# Fitting a nanobody to a Lachnospiraceae HTH domain-containing protein

How does a binder cover a nonpolar patch ringed by charges? On this HTH domain-containing protein from Lachnospiraceae, valine, isoleucine and tyrosine sit on strands among lysines, with polar and acidic loops nearby. Any polar group that loses its water on binding needs a new partner. All structures and binding outcomes here are predicted from models of the complex, and none is measured.

Target sequence: MLGGITPKANKKERAKQLIYELAETNSVVKSEDIVNLAEEKGISKRTLENAKKELGIKGKRIGESWYWKLDEIVKP

Starting nanobody: EVQLVESGGGLVQAGGSLRLSCVASGIPYFNYLLAWYRQPPGNERDWVATILGTTPSYADSVKGRFTVSRDNAKNTLYLQMNSLEPEDTATYYCWDFKYEIWGQGTLVTVSS

Predicted starting complex, target first:
Amino acid sequence: MLGGITPKANKKERAKQLIYELAETNSVVKSEDIVNLAEEKGISKRTLENAKKELGIKGKRIGESWYWKLDEIVKP
Amino acid sequence: EVQLVESGGGLVQAGGSLRLSCVASGIPYFNYLLAWYRQPPGNERDWVATILGTTPSYADSVKGRFTVSRDNAKNTLYLQMNSLEPEDTATYYCWDFKYEIWGQGTLVTVSS
Repeated sequence: MLGGITPKANKKERAKQLIYELAETNSVVKSEDIVNLAEEKGISKRTLENAKKELGIKGKRIGESWYWKLDEIVKP
Repeated sequence: EVQLVESGGGLVQAGGSLRLSCVASGIPYFNYLLAWYRQPPGNERDWVATILGTTPSYADSVKGRFTVSRDNAKNTLYLQMNSLEPEDTATYYCWDFKYEIWGQGTLVTVSS
């Protein structure tokens, strides 16, 4: 039961949980793919980017694509 | 310690083919991002191709001519280069995203 969380805080928490789930099995993801997955779950790109920033996730551009480095995330 | 060693470079005539290999040691991880770059003589290092898992991406200048692949059991990254052009002349490097390390490079010279 999700109680006591404002709608805005709940959205960011959902984005962080998505990132944690991906980090369990992936050391890197393509930005386009995680954005698309988040949108399928009702999580906007802006919310996802805010979660990325809060988690200290570093991005790196390779060619014309961006990749997120997930292997340094400390899961609480 | 992680090391990358490229091989397979050489002299080839325009229109020819070469297959480059990059053997990675010290990497126990299978779903990893690896890339090929090249540095033409007197120029900056340019991105050529990336493979994440089994999904490749290519620079426009090599699409349809180059194919990147990997054999995780052998910790080896491959670059199949077909229809080579003199502009493909460069030192080719493999690159590891996680450790941000480069190999020593292998020279490809394409003569007209």

Residues are numbered sequentially along each chain, not by an antibody scheme. Initially, binder L33, W47, L52, W95 and F97 share the patch formed by target V28, I62 and Y67, while binder E100 forms a salt bridge with target K69.

## Trial 1: Y29S + N31R + L33Q

All three changes lie in CDR1. Y29 has no stable partner, N31 grazes target S27, and L33 rests on target V28, I62 and Y67. The result is a large predicted loss, and the complex cannot be modelled with confidence. A polar glutamine on the nonpolar patch is a plausible cause, though it is not tested alone.

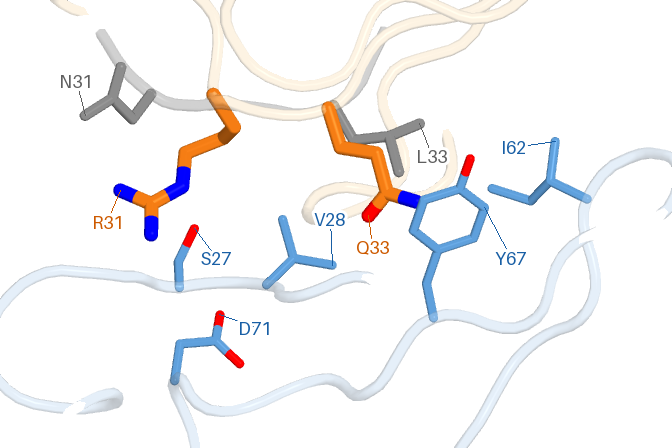
L33Q and N31R near target S27, V28, I62 and Y67, with old side chains gray, new ones orange and target residues blue. Only one of the repeated predictions is pictured each time, with dashes for its possible hydrogen bonds; the description keeps to bonds found in a majority of the models.

## Trial 2: L33F + T50N + F97P

L33 covers the patch, T50 in CDR2 brushes target I62 and Y67, and F97 in CDR3 spans target V28, K60, I62, Y67 and K69. The variant ranks far worse than the start. No reliable pose emerges. Proline may distort CDR3 and give up its broad contact, while phenylalanine may crowd position 33.

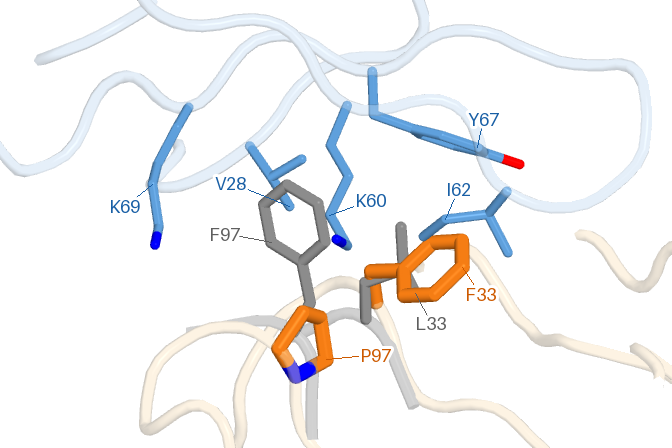
F97P and L33F beside target V28, K60, I62, Y67 and K69.

## Trial 3: Y29R + L33I + L52R

Y29 makes no lasting contact, L33 sits on the patch, and L52 in CDR2 leans on target Y67. This design is expected to be a much weaker binder than the start. Its placement is uncertain, but added arginines may suit a lysine-rich face poorly, and isoleucine branches closer to the backbone than leucine.

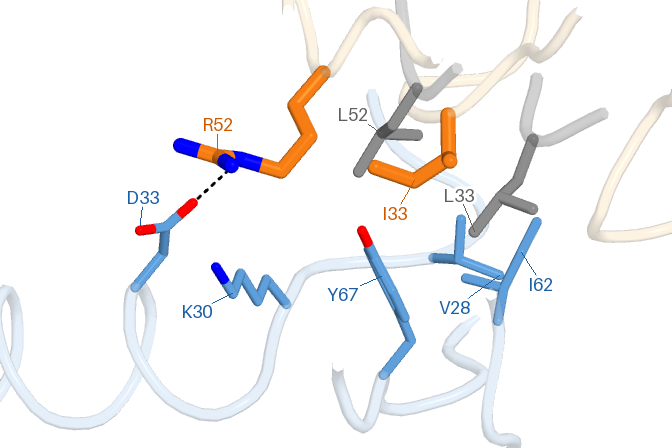
L52R and L33I with target V28, K30, D33, I62 and Y67.

## Trial 4: L52W + S57W + K98R

L52 touches target Y67, S57 in CDR2 skims target K30 and Y67, and K98 in CDR3 has a backbone hydrogen bond to target K69. By the score, the variant is far inferior to the start. It finds no convincing binding position, perhaps because two tryptophans are too bulky for this edge.

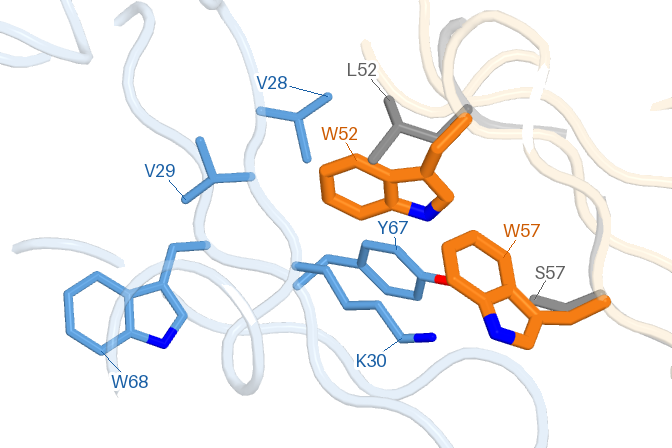
L52W and S57W near target V28, V29, K30, Y67 and W68.

## Trial 5: Y29H + L33I + K98T

These changes replace the unengaged Y29, the patch-covering L33, and K98 with its backbone bond to target K69. The modelled interaction gets much weaker, so the start remains the best design so far. There is no dependable pose to interpret. L33I is shared with trial 3, which makes it a suspect without isolating it.

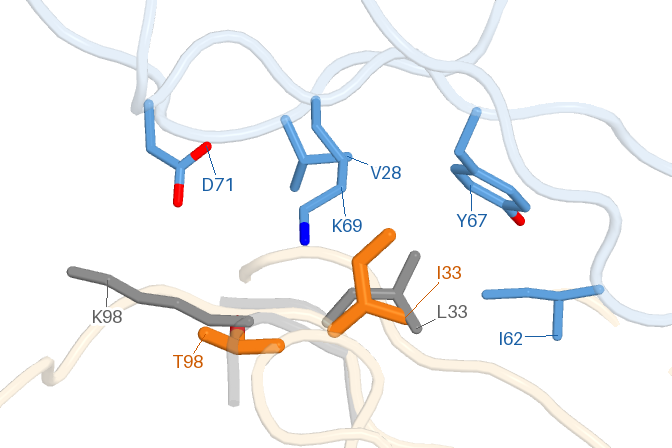
L33I and K98T beside target V28, I62, Y67, K69 and D71.

## Trial 6: S57E + W95Y + F97L

S57 only just reaches target K30 and Y67. In CDR3, W95 lies against target K60 and I62, and F97 spans the patch and adjacent lysines. The outcome is a predicted gain, and all three changes are carried forward.

E57 forms a salt bridge with target K30 and a hydrogen bond to target S65. Y95 keeps target I62 and hydrogen-bonds to target K60, while L97 retains the phenylalanine's partners. Binder K98 gains contact with target S27 and D71, though binder W47 leaves target I62. The benefit probably comes from adding polar pairs while keeping the patch covered.

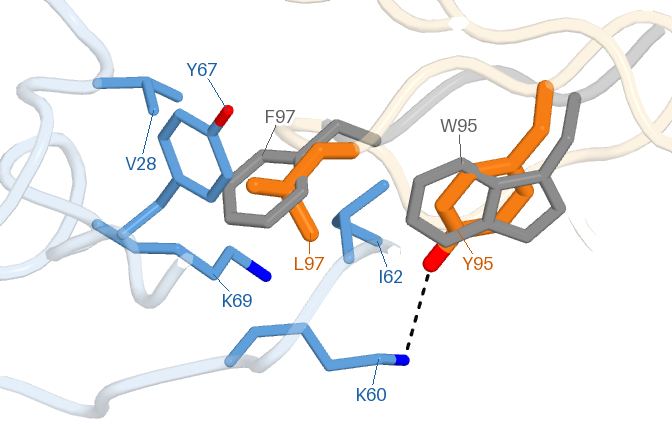
F97L and W95Y against target V28, K60, I62, Y67 and K69.

## Trial 7: L33I + Y95E + K98T

L33 now touches target V28 and Y67, Y95 engages target K60 and I62, and K98 meets target S27, K69 and D71. The variant ranks far worse than the best design so far.

Binder E95 and E100 both form salt bridges with target K60, and T98 hydrogen-bonds to target S27. I33 keeps its partners, but packing is lost from binder positions 50 and 95 to target I62, from L52 to target Y67, and from L97 to target K69. Extra polar pairs apparently cannot repay that loss.

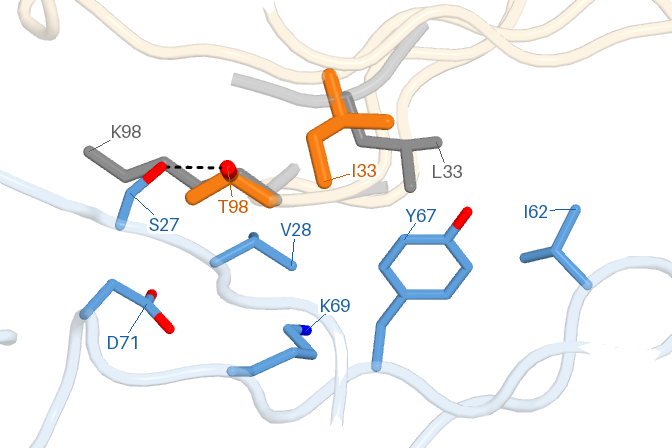
K98T and L33I with target S27, V28, I62, Y67, K69 and D71.

## Trial 8: L33Y + E57A + L97M

L33 and L97 share the patch, and E57 pairs with target K30 and S65. A large predicted loss follows, with no trustworthy pose. Alanine cannot make the glutamate's polar bonds, and tyrosine may be too large at position 33.

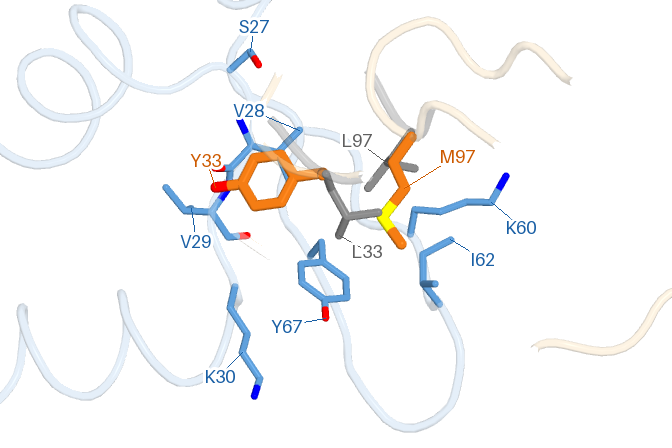
L97M and L33Y near target V28, K30, K60, I62 and Y67.

## Trial 9: Y32F + E57G + L97M

Y32 in CDR1 grazes target S27, E57 holds target K30 and S65, and L97 spans the patch. The modelled interaction becomes much weaker. F32 and M97 keep their predecessors' contacts, but G57 has no steady partner. Binder L52 gains target V28, while T50 loses target I62. The missing bonds at position 57 seem the likeliest cause.

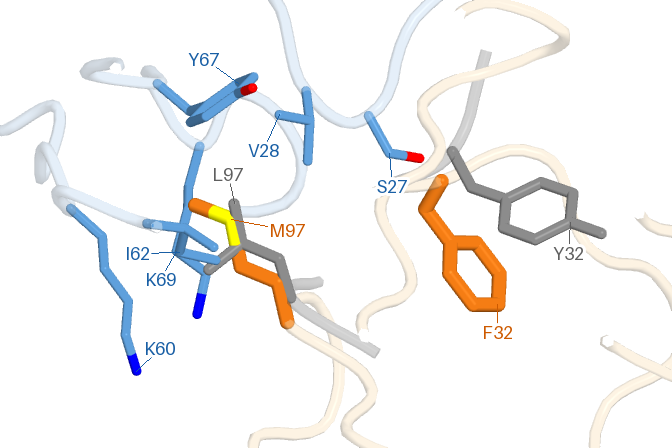
L97M and Y32F beside target S27, V28, K60, I62, Y67 and K69.

## Trial 10: F30M

Binder F30 in CDR1 lightly touches target T25. With methionine, the design ranks about the same, and the change is not kept. M30 has no persistent contact, suggesting that the ring contributes little in this pose.

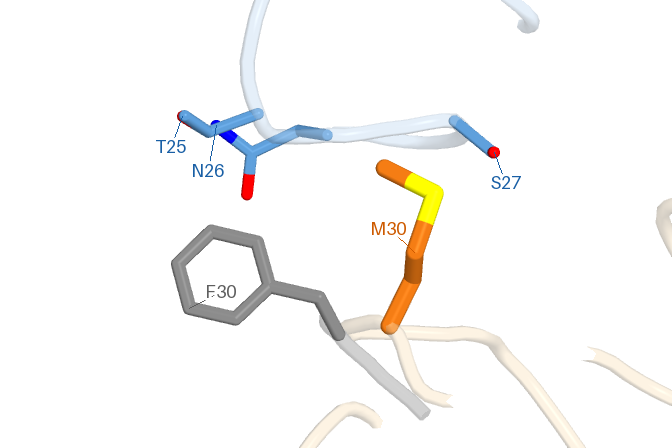
F30M near target T25, N26 and S27.

## Trial 11: L34T + E57S + L97F

L34 in CDR1 has no stable target contact. E57, paired with target K30 and S65, and L97, on the patch, revert to their starting residues. The design is expected to be a much weaker binder.

S57 merely brushes target K30, and F97 misses target Y67. Binder Y95 also loses target I62, and K98 loses target D71. This fits a useful role for E57, though the other changes may disturb the packing.

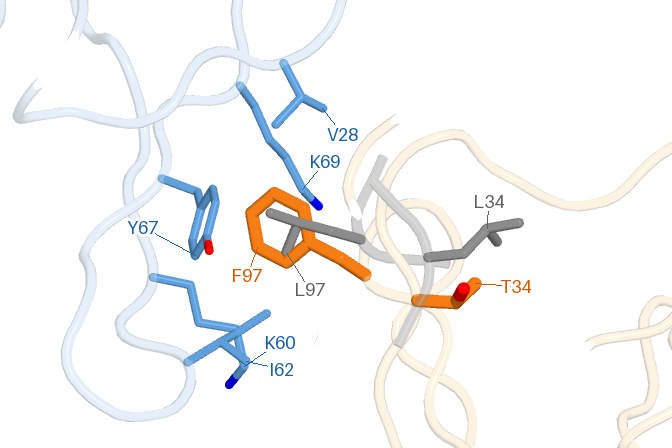
L97F and L34T with target V28, K60, I62, Y67 and K69.

## Trial 12: N31H + L33I + E57I

N31 hydrogen-bonds to target N26, L33 rests on target V28 and Y67, and E57 engages target K30 and S65. The variant is far inferior by the score and cannot be placed reliably. Isoleucine cannot form the salt bridge at position 57, although any of the changes could contribute.

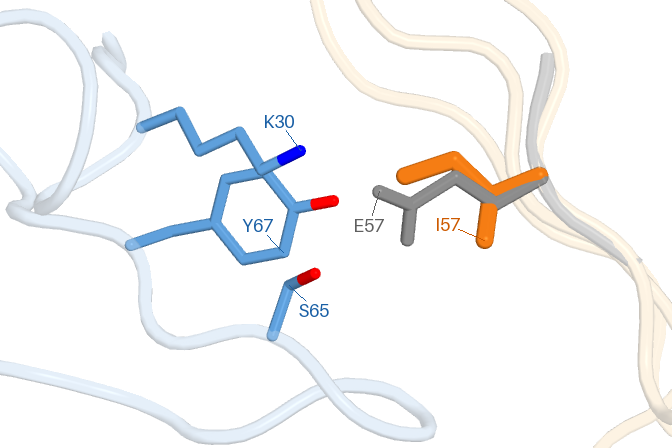
E57I beside target K30, S65 and Y67.

## Trial 13: Y32D

Binder Y32 makes only glancing contact with target S27. The variant ranks better and becomes the best design so far. D32 itself just grazes target V28, but binder K98 gains a hydrogen bond to target S27. The gain belongs to this single change and may be indirect: a small acidic residue could leave room for K98 or help orient it.

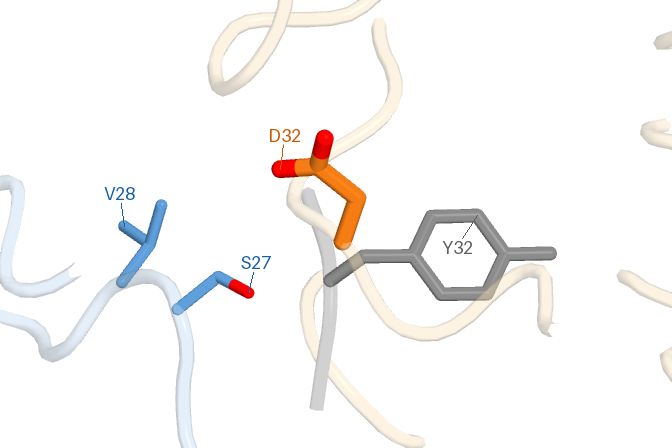
Y32D near target S27 and V28.

## Trial 14: D32H + L33V + Y95R

D32 skims target V28, L33 covers target V28, I62 and Y67, and Y95 rests on target I62. The predicted loss is large. H32 has no steady partner, neither V33 nor R95 packs against target I62, and binder L97 loses target K69. R95 also puts positive charge near target K60, so repulsion probably compounds the thinner packing.

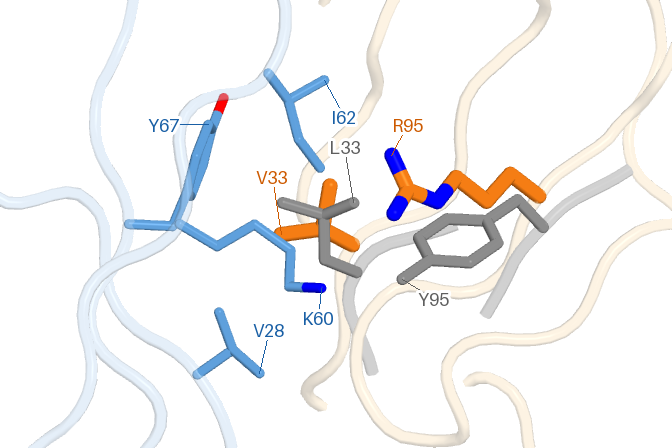
L33V and Y95R against target V28, K60, I62 and Y67.

## Trial 15: F30M

In the design carrying D32, binder F30 has no regular target contact. The modelled interaction is essentially unchanged, and phenylalanine stays. M30 finds no partner either. Binder K98 loses its hydrogen bond to target S27, which suggests that this bond alone does not explain trial 13.

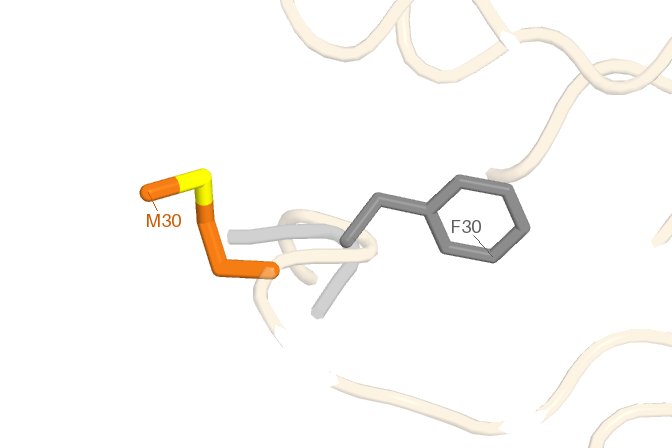
F30M, with no target residue close enough to be drawn.

## Trial 16: P28S + F30M + T50S

Binder P28 and F30 in CDR1 lack steady partners, while T50 lies against target I62. Together the changes give a predicted gain, and all are carried forward.

M30 now packs against target T25 and N26. Binder N31 gains packing with target N26 and backbone-to-backbone hydrogen bonds with target S27 and V28. Binder S28 stays unengaged, and S50 only brushes target I62 and Y67. Because F30M alone makes little difference, removing the proline may let CDR1 settle against the target, though T50S could also matter.

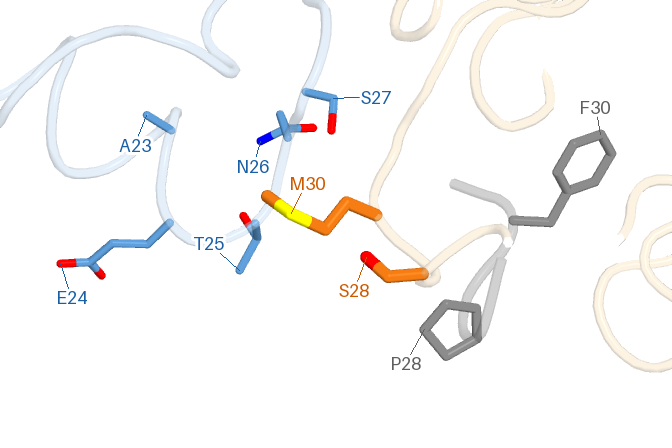
F30M and P28S beside target A23, E24, T25, N26 and S27.

## Trial 17: N31D + D32R + L52M

N31 makes backbone hydrogen bonds with target T25, S27 and V28 and also bonds to target N26. D32 grazes target V28, and L52 lies on target V29, K30 and Y67. The variant ranks worse and is not kept.

D31 retains only faint contact with target S27 and V28, R32 has no stable partner, and M52 adds target V28 to the leucine's contacts. Losing the CDR1 hydrogen bonds is the likely cost, perhaps because the new charges shift the loop.

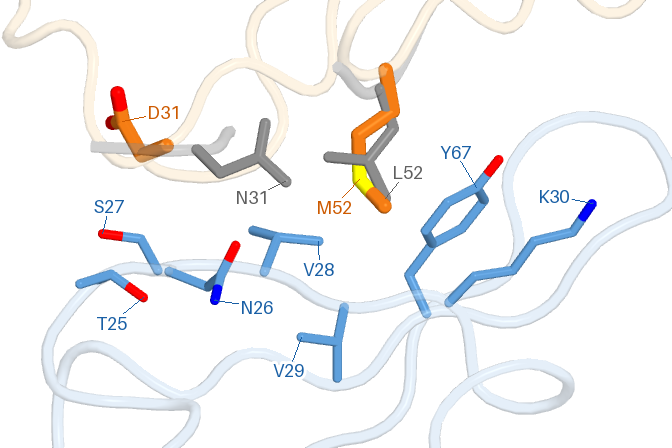
L52M and N31D with target T25, N26, S27, V28, V29, K30 and Y67.

## The resulting design

The overall best comes from trial 16 and ranks far better than the start, with a confidently modelled interface. It carries P28S + F30M + Y32D + T50S + S57E + W95Y + F97L.

Final sequence: EVQLVESGGGLVQAGGSLRLSCVASGISYMNDLLAWYRQPPGNERDWVASILGTTPEYADSVKGRFTVSRDNAKNTLYLQMNSLEPEDTATYYCYDLKYEIWGQGTLVTVSS

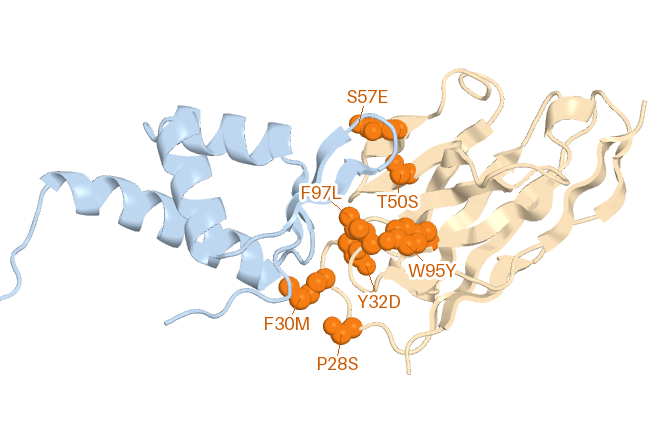
The whole final complex, with the target pale blue, the binder pale orange and side chains that differ from the start as orange spheres.

## What this target wants from a binder

The predictions favor nonpolar cover over target V28, I62 and Y67, supplied by leucines at binder positions 33, 52 and 97. Every variant replacing L33 ranks far worse, even with isoleucine or valine, although each carries other changes too.

Around that patch, they favor polar partners that preserve the packing. Binder E57 pairs with target K30 and S65, Y95 bonds to target K60 while touching target I62, and K98 and E100 engage target K69. In CDR1, aspartate is preferred to tyrosine at position 32, and the favored loop lays M30 and N31 along target T25 to V28.

The models argue against removing the acid at binder position 57, placing positive charge beside target K60, or disrupting the hydrogen bonds of binder N31. More tentatively, since these changes come in groups, they disfavor bulky aromatics in place of L33 or L52, proline at position 97, and trading packing on the patch for extra salt bridges.